Researcher: The target is a helix-turn-helix protein from Bacillota: MYCYPRLRDLREDQDMTQAEVGCLLGTTQQQYYKYEKGIQEIPAHHLIVLADYYHVTVDYLLGRDTKNL

The starting antibody Fv, numbered sequentially along each chain, with H: and L: marking heavy and light residues and target residues unprefixed, is: VH: EVQLVESGGGLVKPGGSLKLSCAASGFSSDDFVDSWVRQTPEKRLEWVATILKSPNKKYYPDSVKGRFTISRDNAKNSLYLQMSSLRSEDTAMYYCARLDLDSPDDPYTPYWGQGTSVTVSS VL: EIVLTQSPALMAASPGEKVTITCSVSLSVSTHTLFWYQQKSETSPKPWIYGASNLESGVPVRFSGSGSGTSYSLTISSMEAEDAATYYCQQFFKLQLTFGGGTKLEIK

Predicted starting complex, target first:
């Protein structure tokens, strides 16, 4: 299980459905669901698209602590 | 049976305005990603606008941004394209296209209308 | 921005010939969001192949689609006169419907 704690929050903050985020990424609702639930690892190129769209860093999407980097 | 019917095309002078309509019928869901696509006289297919269901987000290529506005009226089951500051390069057949995200068959293949013709010429 | 480059732009084939049309995509994409359309004169584009390789209902089995990542193709195993049309590849990505430039296929 992967952990992507920001994906759901950012999508809901934008008032978007999982199917619409699938369309953003060029993939299916079912595939995006697997990313959001951590069932499947999200590829880096999808993270970049989400970071650009939500205007956040990839580190923020991954929930990384940026201290001591 | 699903159907998309475009209307509102015509002949317009450069700098003019025109509003296109797309009447949708036969769709059993309400989760759509709707777009306008145009086909130029050179037969190029060009994306013009996309609108999401919620929060009614809208997207455009740079070539039409600021000049065209996509909108949808869910109560009338209709999609619109308001065009202003029209140029000769906007001459095309305009199609509405609908992705039915709840479709049991193929949710990512758009349904297409038959098109409405827009000619921008002096 | 994603770019779809079709090759060739124009070709002709005799009845019975094998035809291959290619679509090159500037970014690696999902096969689920790659489509082919057939357009005959004076009509709207008609869905032909979905998910890169799946034939739409009513499409003759002489058509096939293949590819992954950045390279996709549509193949007609044996050209027939009714196959003369323009073929477009299309990708749905970043909420955009992006098309190739088309391939006009003529019968000799």
């Amino acid at each position: 299980m992967y952990c992507y704690p920001r994906l759901r929050d950012l999508r809901e903050d934008q008032d978007m459905t999982q199917a619409e985020v699938g369309c953003l990424l060029g993939t299916t609702q079912q595939q995006y669901y697997k990313y959001e639930k951590g069932i499947q690892e999200i590829p880096a190129h999808h993270l970049i698209v989400l970071a650009d769209y939500y205007h956040v860093t990839v580190d923020y999407l991954l929930g990384r602590d940026t201290k001591n980097l | 049976e699903v159907q998309l019917v475009e209307s509102g095309g015509g002949l317009v002078k450069p700098g003019g305005s025109l509003k296109l309509s797309c009447a949708a019928s036969g769709f059993s869901s309400d989760d759509f990603v709707d777009s306008w696509v145009r086909q130029t006289p050179e037969k190029r297919l060009e994306w013009v606008a996309t609108i999401l269901k919620s929060p009614n987000k809208k997207y455009y290529p740079d070539s039409v941004k600021g000049r065209f506005t996509i909108s949808r009226d869910n109560a009338k089951n209709s999609l619109y394209l308001q065009m202003s500051s029209l140029r000769s390069e906007d001459t095309a057949m305009y199609y509405c296209a609908r992705l039915d995200l709840d479709s049991p068959d193929d949710p990512y293949t758009p349904y297409w209308g038959q098109g409405t013709s827009v000619t921008v010429s002096s | 921005e994603i770019v779809l480059t079709q090759s060739p732009a124009l070709m002709a084939a005799s009845p019975g010939e094998k035809v291959t049309i290619t679509c090159s995509v500037s970014l690696s994409v999902s096969t689920h969001t790659l489509f082919w359309y057939q357009q005959k004169s004076e009509t709207s584009p008609k869905p032909w192949i979905y998910g890169a390789s799946n034939l739409e209902s009513g499409v003759p089995v002489r058509f096939s689609g293949s590819g992954s990542g950045t390279s996709y193709s549509l193949t007609i195993s044996s050209m027939e006169a009714e196959d003369a049309a323009t073929y477009y590849c299309q990708q749905f990505f970043k909420l955009q419907l992006t098309f190739g430039g088309g391939t006009k296929l003529e019968i000799k």

Modeller: Every structure and every effect on binding here is a computed prediction, not a measurement.

Researcher: Does H:L52F+H:L101Y give the target a stronger partner than the starting design?

Modeller: No, a weaker one is predicted. H:L52 in CDR-H2 originally rests against M16 and E20, and H:L101 in CDR-H3 against A19, E20 and C23. With both aromatics, no reliable binding arrangement emerges. The rings may crowd this helix, though neither can be blamed alone.

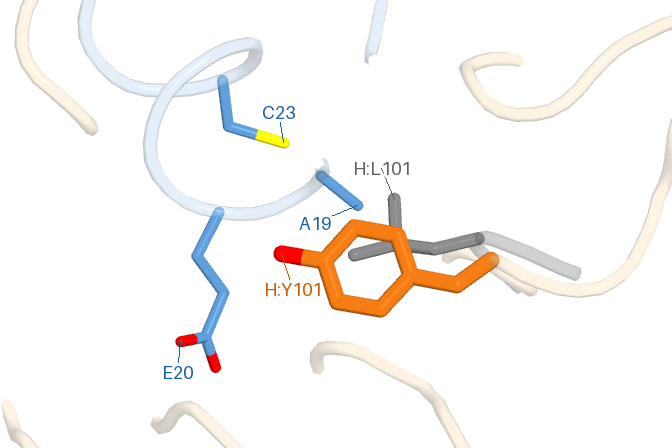
H:L101Y near A19, E20 and C23, with the old side chain gray, the new one orange and target residues blue. The close-ups each come from a single predicted structure, whose polar contacts are dashed; the discussion ignores those that don't recur across predictions.

Researcher: Does H:V33L+L:F92I outperform the starting design?

Modeller: Yes, by a wide predicted margin, making it the best design so far. In CDR-H1, H:V33 only grazes E20 and C23, whereas the longer leucine settles against C23. In CDR-L3, L:I92 keeps phenylalanine's contact with C23, while L:K94 and L:L95 gain backbone hydrogen bonds to that residue's backbone. Together, the aliphatic side chains may seat the helix more closely.

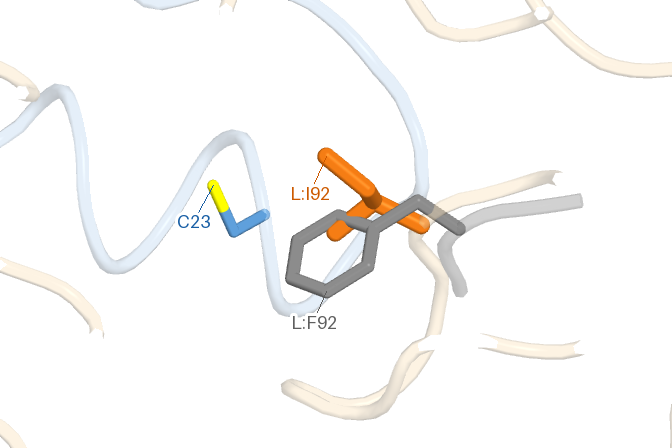
L:F92I beside C23.

Researcher: How would you characterise the impact of L:L95G on the bound state?

Modeller: The modelled bound state is greatly destabilised. L:L95 lies against C23, L24 and Y53, besides bonding to the C23 backbone. Glycine leaves no dependable pose, probably because it removes a hydrophobic anchor and loosens the loop.

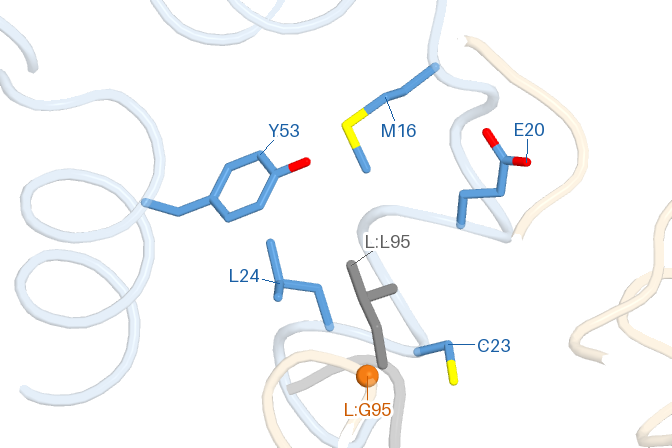
L:L95G with C23, L24 and Y53.

Researcher: What's L:K94L likely to do to binding?

Modeller: Likely enhance it, so this change is carried forward. Leucine loses lysine's contact with V49 but keeps the backbone bonds to C23 and L24, and H:L52 gains contact with M16. An uncharged side chain may suit these largely nonpolar surroundings better.

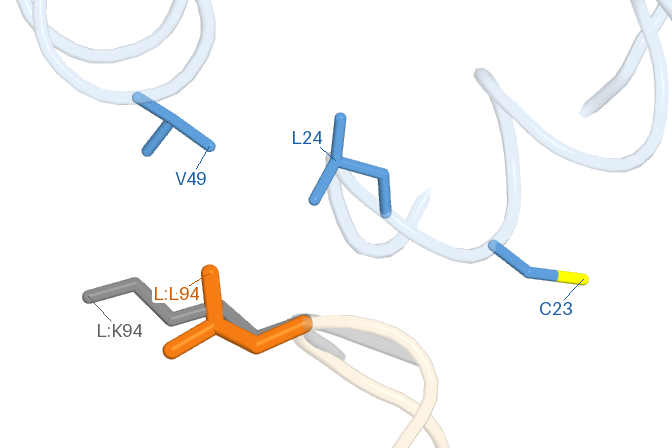
L:K94L near C23, L24 and V49.

Researcher: Could you check whether L:L94I makes a stronger partner?

Modeller: It makes a much weaker one, by prediction. Isoleucine touches L24 and keeps that backbone bond, but both it and L:L95 lose their bonds to C23, and L:L95 leaves Y53. Branching close to the backbone may distort the loop.

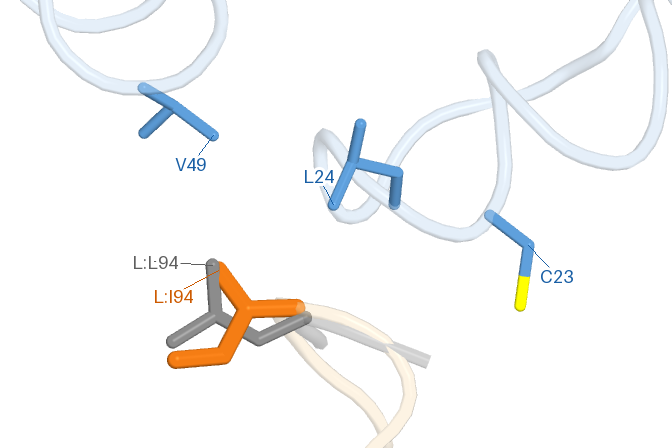
L:L94I near C23, L24 and V49.

Researcher: Does H:L101G outperform the best design so far?

Modeller: No, it is predicted to underperform. Leucine covers A19, while glycine makes no lasting contact, and H:D106 also slips off T28. A nonpolar side chain seems useful against this small helical alanine.

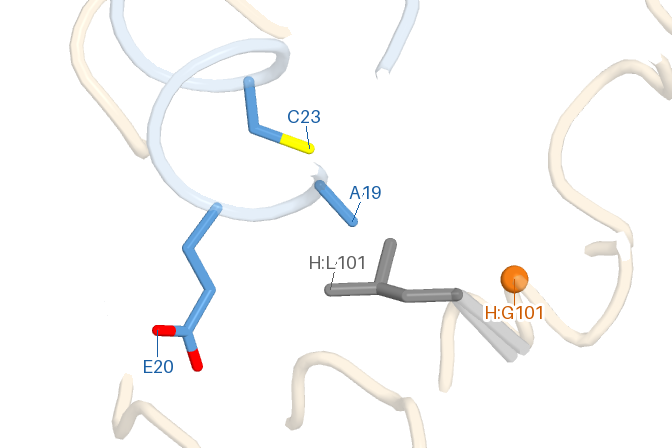
H:L101G with A19, E20 and C23.

Researcher: How does H:L101G+L:T33S affect the bound state?

Modeller: It is strongly destabilised in the prediction. H:101 again loses A19. In CDR-L1, threonine touches G26 and T27; serine keeps G26 and bonds to its backbone, but loses T27. Since the glycine alone costs less, threonine's methyl group probably helps fit this target loop.

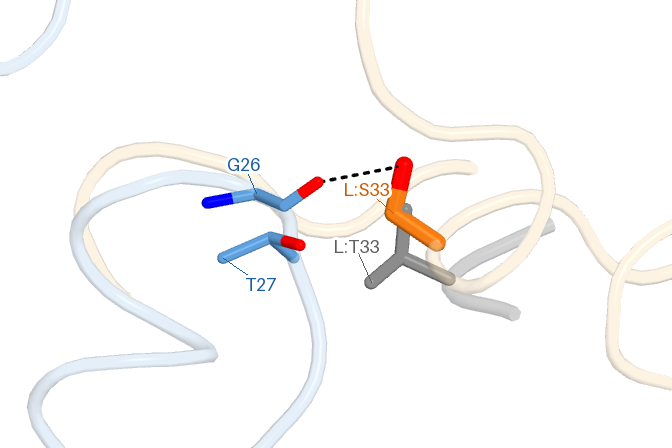
L:T33S beside G26 and T27.

Researcher: What should H:F32K+L:H32L do to binding?

Modeller: Likely diminish it. Either residue at H:32 merely brushes E20, and either at L:32 meets T28. Elsewhere, L:L94 loses its C23 bond and L:L95 its Y53 contact, so the cost may be indirect.

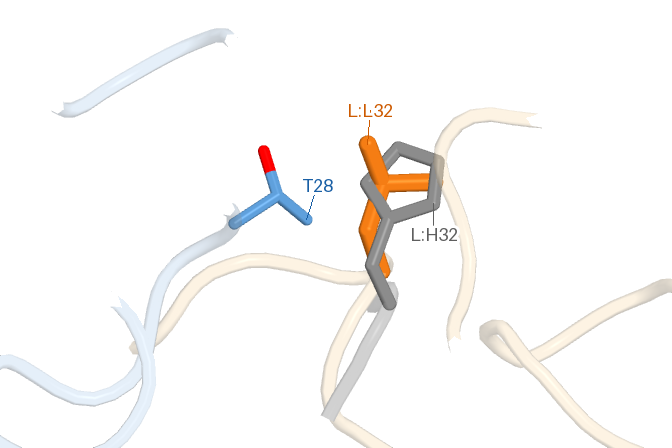
L:H32L beside T28.

Researcher: Would L:L94A give the target a stronger partner?

Modeller: No, a far weaker one is expected. Alanine retains both backbone bonds, to C23 and L24, so the contacts do not explain the drop.

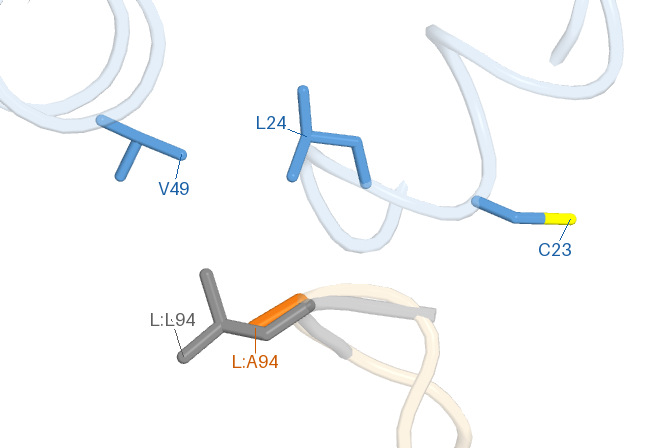
L:L94A near C23, L24 and V49.

Researcher: Does H:K57V+L:F93W bind better than the best design so far?

Modeller: No, it is computed to underperform badly. H:K57 lies along Q14 and hydrogen-bonds to it, whereas valine hardly reaches it. L:F93 sits against hydrophobic L25 and V49, but the bulkier tryptophan finds no stable contact. Either loss could matter.

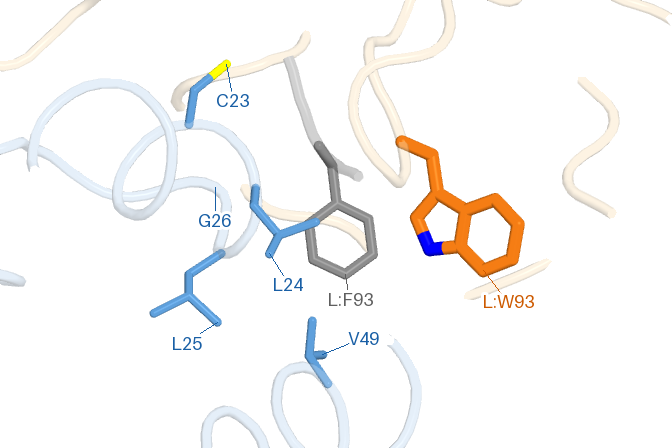
L:F93W with L25 and V49.

Researcher: What is the impact of H:L99A+L:T33Y on the bound state?

Modeller: A large predicted destabilisation. H:99 loses its faint touch on C23. At L:33, tyrosine keeps G26, trades T27 for C23 and L24, and bonds to the C23 and G26 backbones. These contacts belong to a different pose, suggesting that the ring may not fit the earlier one.

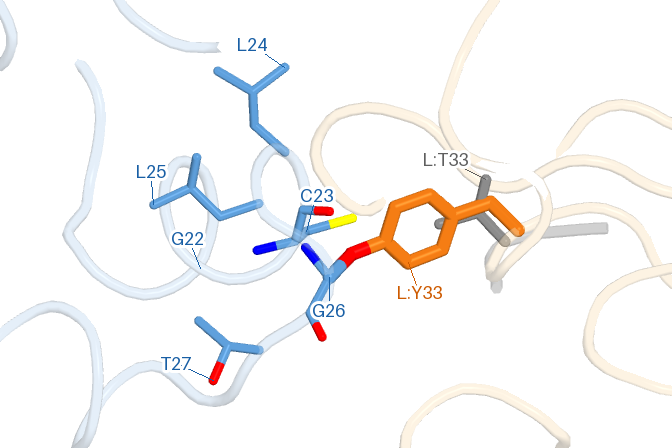
L:T33Y near C23, L24, G26 and T27, with the old binder overlaid on the variant's pose.

Researcher: What's H:S54Y+H:D106S likely to do?

Modeller: Likely diminish binding sharply. H:S54 nestles against D15, while tyrosine only skims that area. H:D106 touches T28 and Q30, and serine holds neither. Added bulk at one site and lost reach at the other could both contribute.

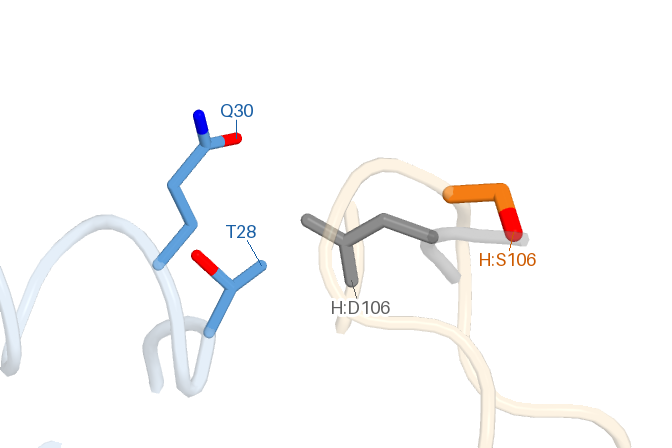
H:D106S with T28 and Q30.

Researcher: Does H:K57V+H:Y108W make a stronger partner?

Modeller: No, a much weaker one in the model. Valine gives up the Q14 hydrogen bond. H:Y108 touches T28 and bonds to the Q29 backbone, whereas tryptophan lies against C23, G26 and T27. The pose shifts and H:Y59 loses Y53, but the two changes' effects cannot be separated.

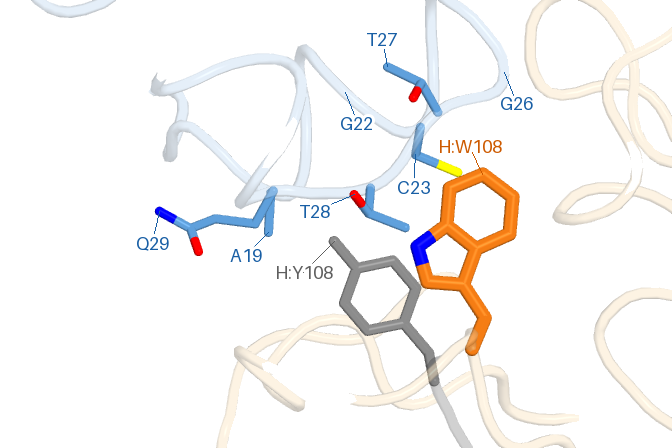
H:Y108W near C23, G26, T27, T28 and Q29.

Researcher: Does H:D31R outperform the best design so far?

Modeller: No, they are predicted to perform alike, so aspartate stays. Arginine removes a negative charge near E20 and hydrogen-bonds to Q29. That looks favourable, but exposed polar groups already interact well with water, which may cancel the gain.

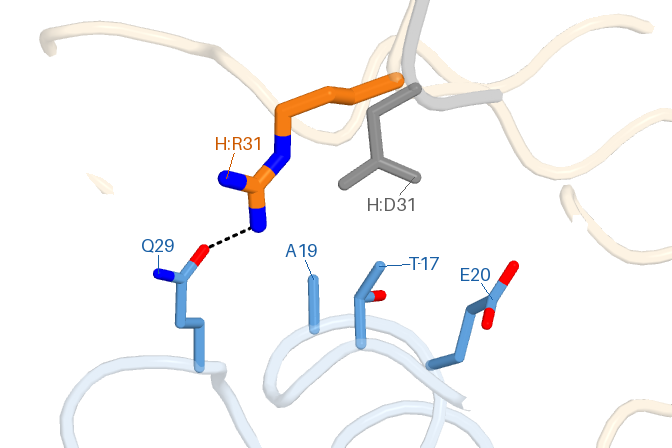
H:D31R with E20 and Q29.

Researcher: How would you characterise the bound state with H:L33R+L:F93W?

Modeller: As severely destabilised, by prediction. H:L33 previously meets C23, and L:F93 meets L25 and V49; the variant cannot be placed with confidence. Burying a charge and enlarging the ring are both plausible causes.

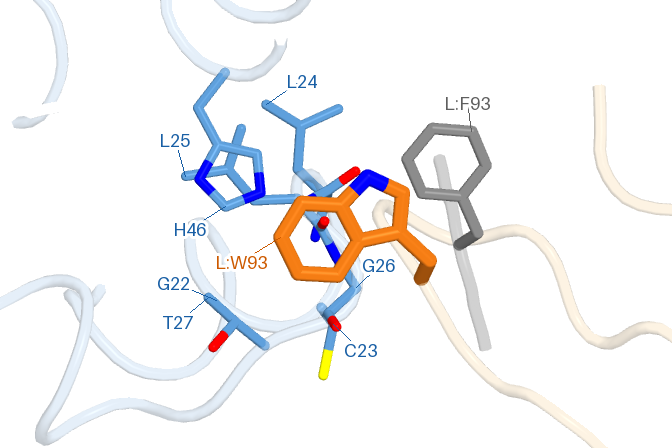
L:F93W near C23, L24 and L25, overlaid on the earlier pose.

Researcher: What's H:Y108D likely to do to binding?

Modeller: Likely enhance it, and the change is kept. Aspartate gives up tyrosine's contacts with T28 and Q29 and forms no persistent replacement. H:D31 gains a hydrogen bond to T17 and H:L101 reaches E20, while H:L52 leaves M16 and H:D106 leaves T28. Removing the ring may let the heavy chain resettle, though the T17 bond also appears in poorer variants and cannot explain the gain alone.

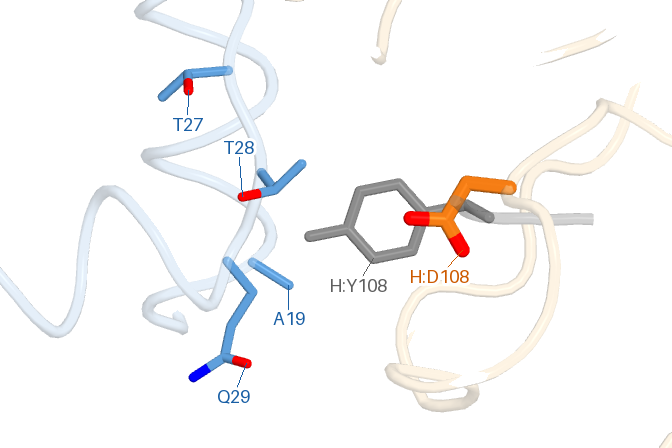
H:Y108D with T28 and Q29.

Researcher: Could H:D100P give the target a stronger partner?

Modeller: No, the prediction is a far weaker one. H:D100 has no consistent target contact, yet proline leaves the pose uncertain. Its rigid backbone, or the loss of aspartate, may disturb the shape of CDR-H3.

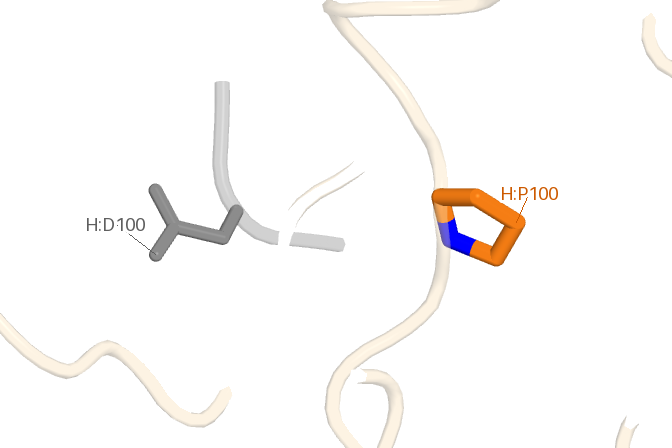
H:D100P overlaid on the earlier pose, with no target residue close enough to draw.

Researcher: Does H:Y59V+L:I92Y outperform the best design so far?

Modeller: No, it is expected to fall far behind. H:Y59 leans on Y53 and hydrogen-bonds to it, and L:I92 touches C23; the variant has no trustworthy pose. Valine lacks tyrosine's ring and hydroxyl, and a ring at L:92 may crowd the helix.

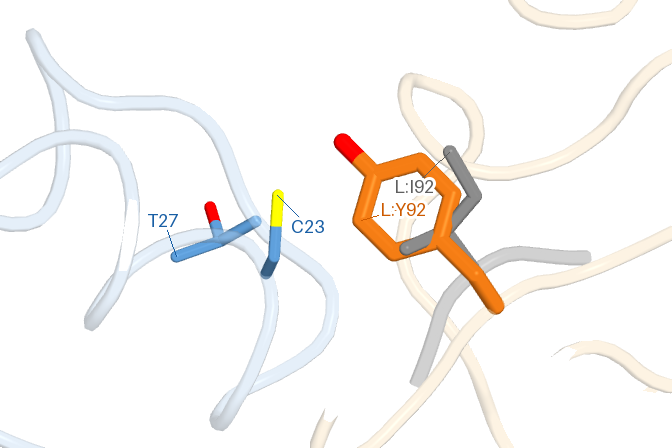
L:I92Y near C23 and T27, overlaid on the earlier pose.

Researcher: Which design is best overall?

Modeller: The one carrying H:V33L+H:Y108D+L:F92I+L:K94L, with a confidently modelled interface and far better predicted binding than the start: VH: EVQLVESGGGLVKPGGSLKLSCAASGFSSDDFLDSWVRQTPEKRLEWVATILKSPNKKYYPDSVKGRFTISRDNAKNSLYLQMSSLRSEDTAMYYCARLDLDSPDDPDTPYWGQGTSVTVSS VL: EIVLTQSPALMAASPGEKVTITCSVSLSVSTHTLFWYQQKSETSPKPWIYGASNLESGVPVRFSGSGSGTSYSLTISSMEAEDAATYYCQQIFLLQLTFGGGTKLEIK

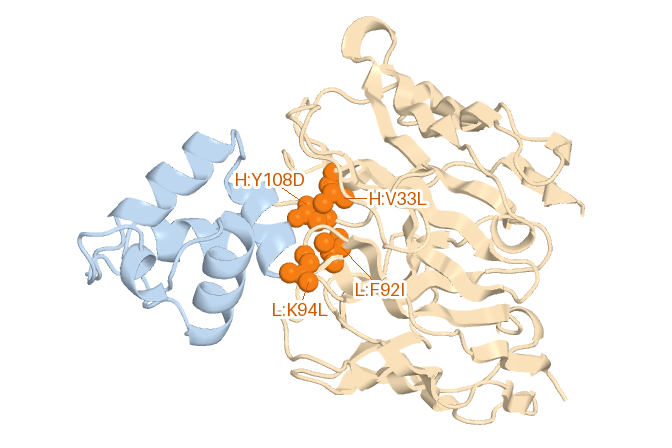
The final complex, with the target pale blue, the binder pale orange and side chains differing from the start as orange spheres.

Researcher: What does this target want from a binder?

Modeller: The predictions favour aliphatic side chains around the helix bearing A19, C23 and L24: leucine at H:33, H:101 and L:95, and isoleucine at L:92, with H:33 and L:92 supported only as a pair. They favour CDR-L3 backbone bonds to C23 and L24, with leucine at L:94 over lysine, isoleucine or alanine. Threonine suits L:33, beside G26 and T27, and aspartate is preferred to tyrosine at H:108.

Around that core, the best design keeps L:F93 against L25 and V49, H:K57 bonded to Q14 and H:Y59 bonded to Y53, though their support comes from combined changes. The predictions argue against glycine at L:95 or H:101, proline at H:100 and, less conclusively, larger rings or a buried charge around C23.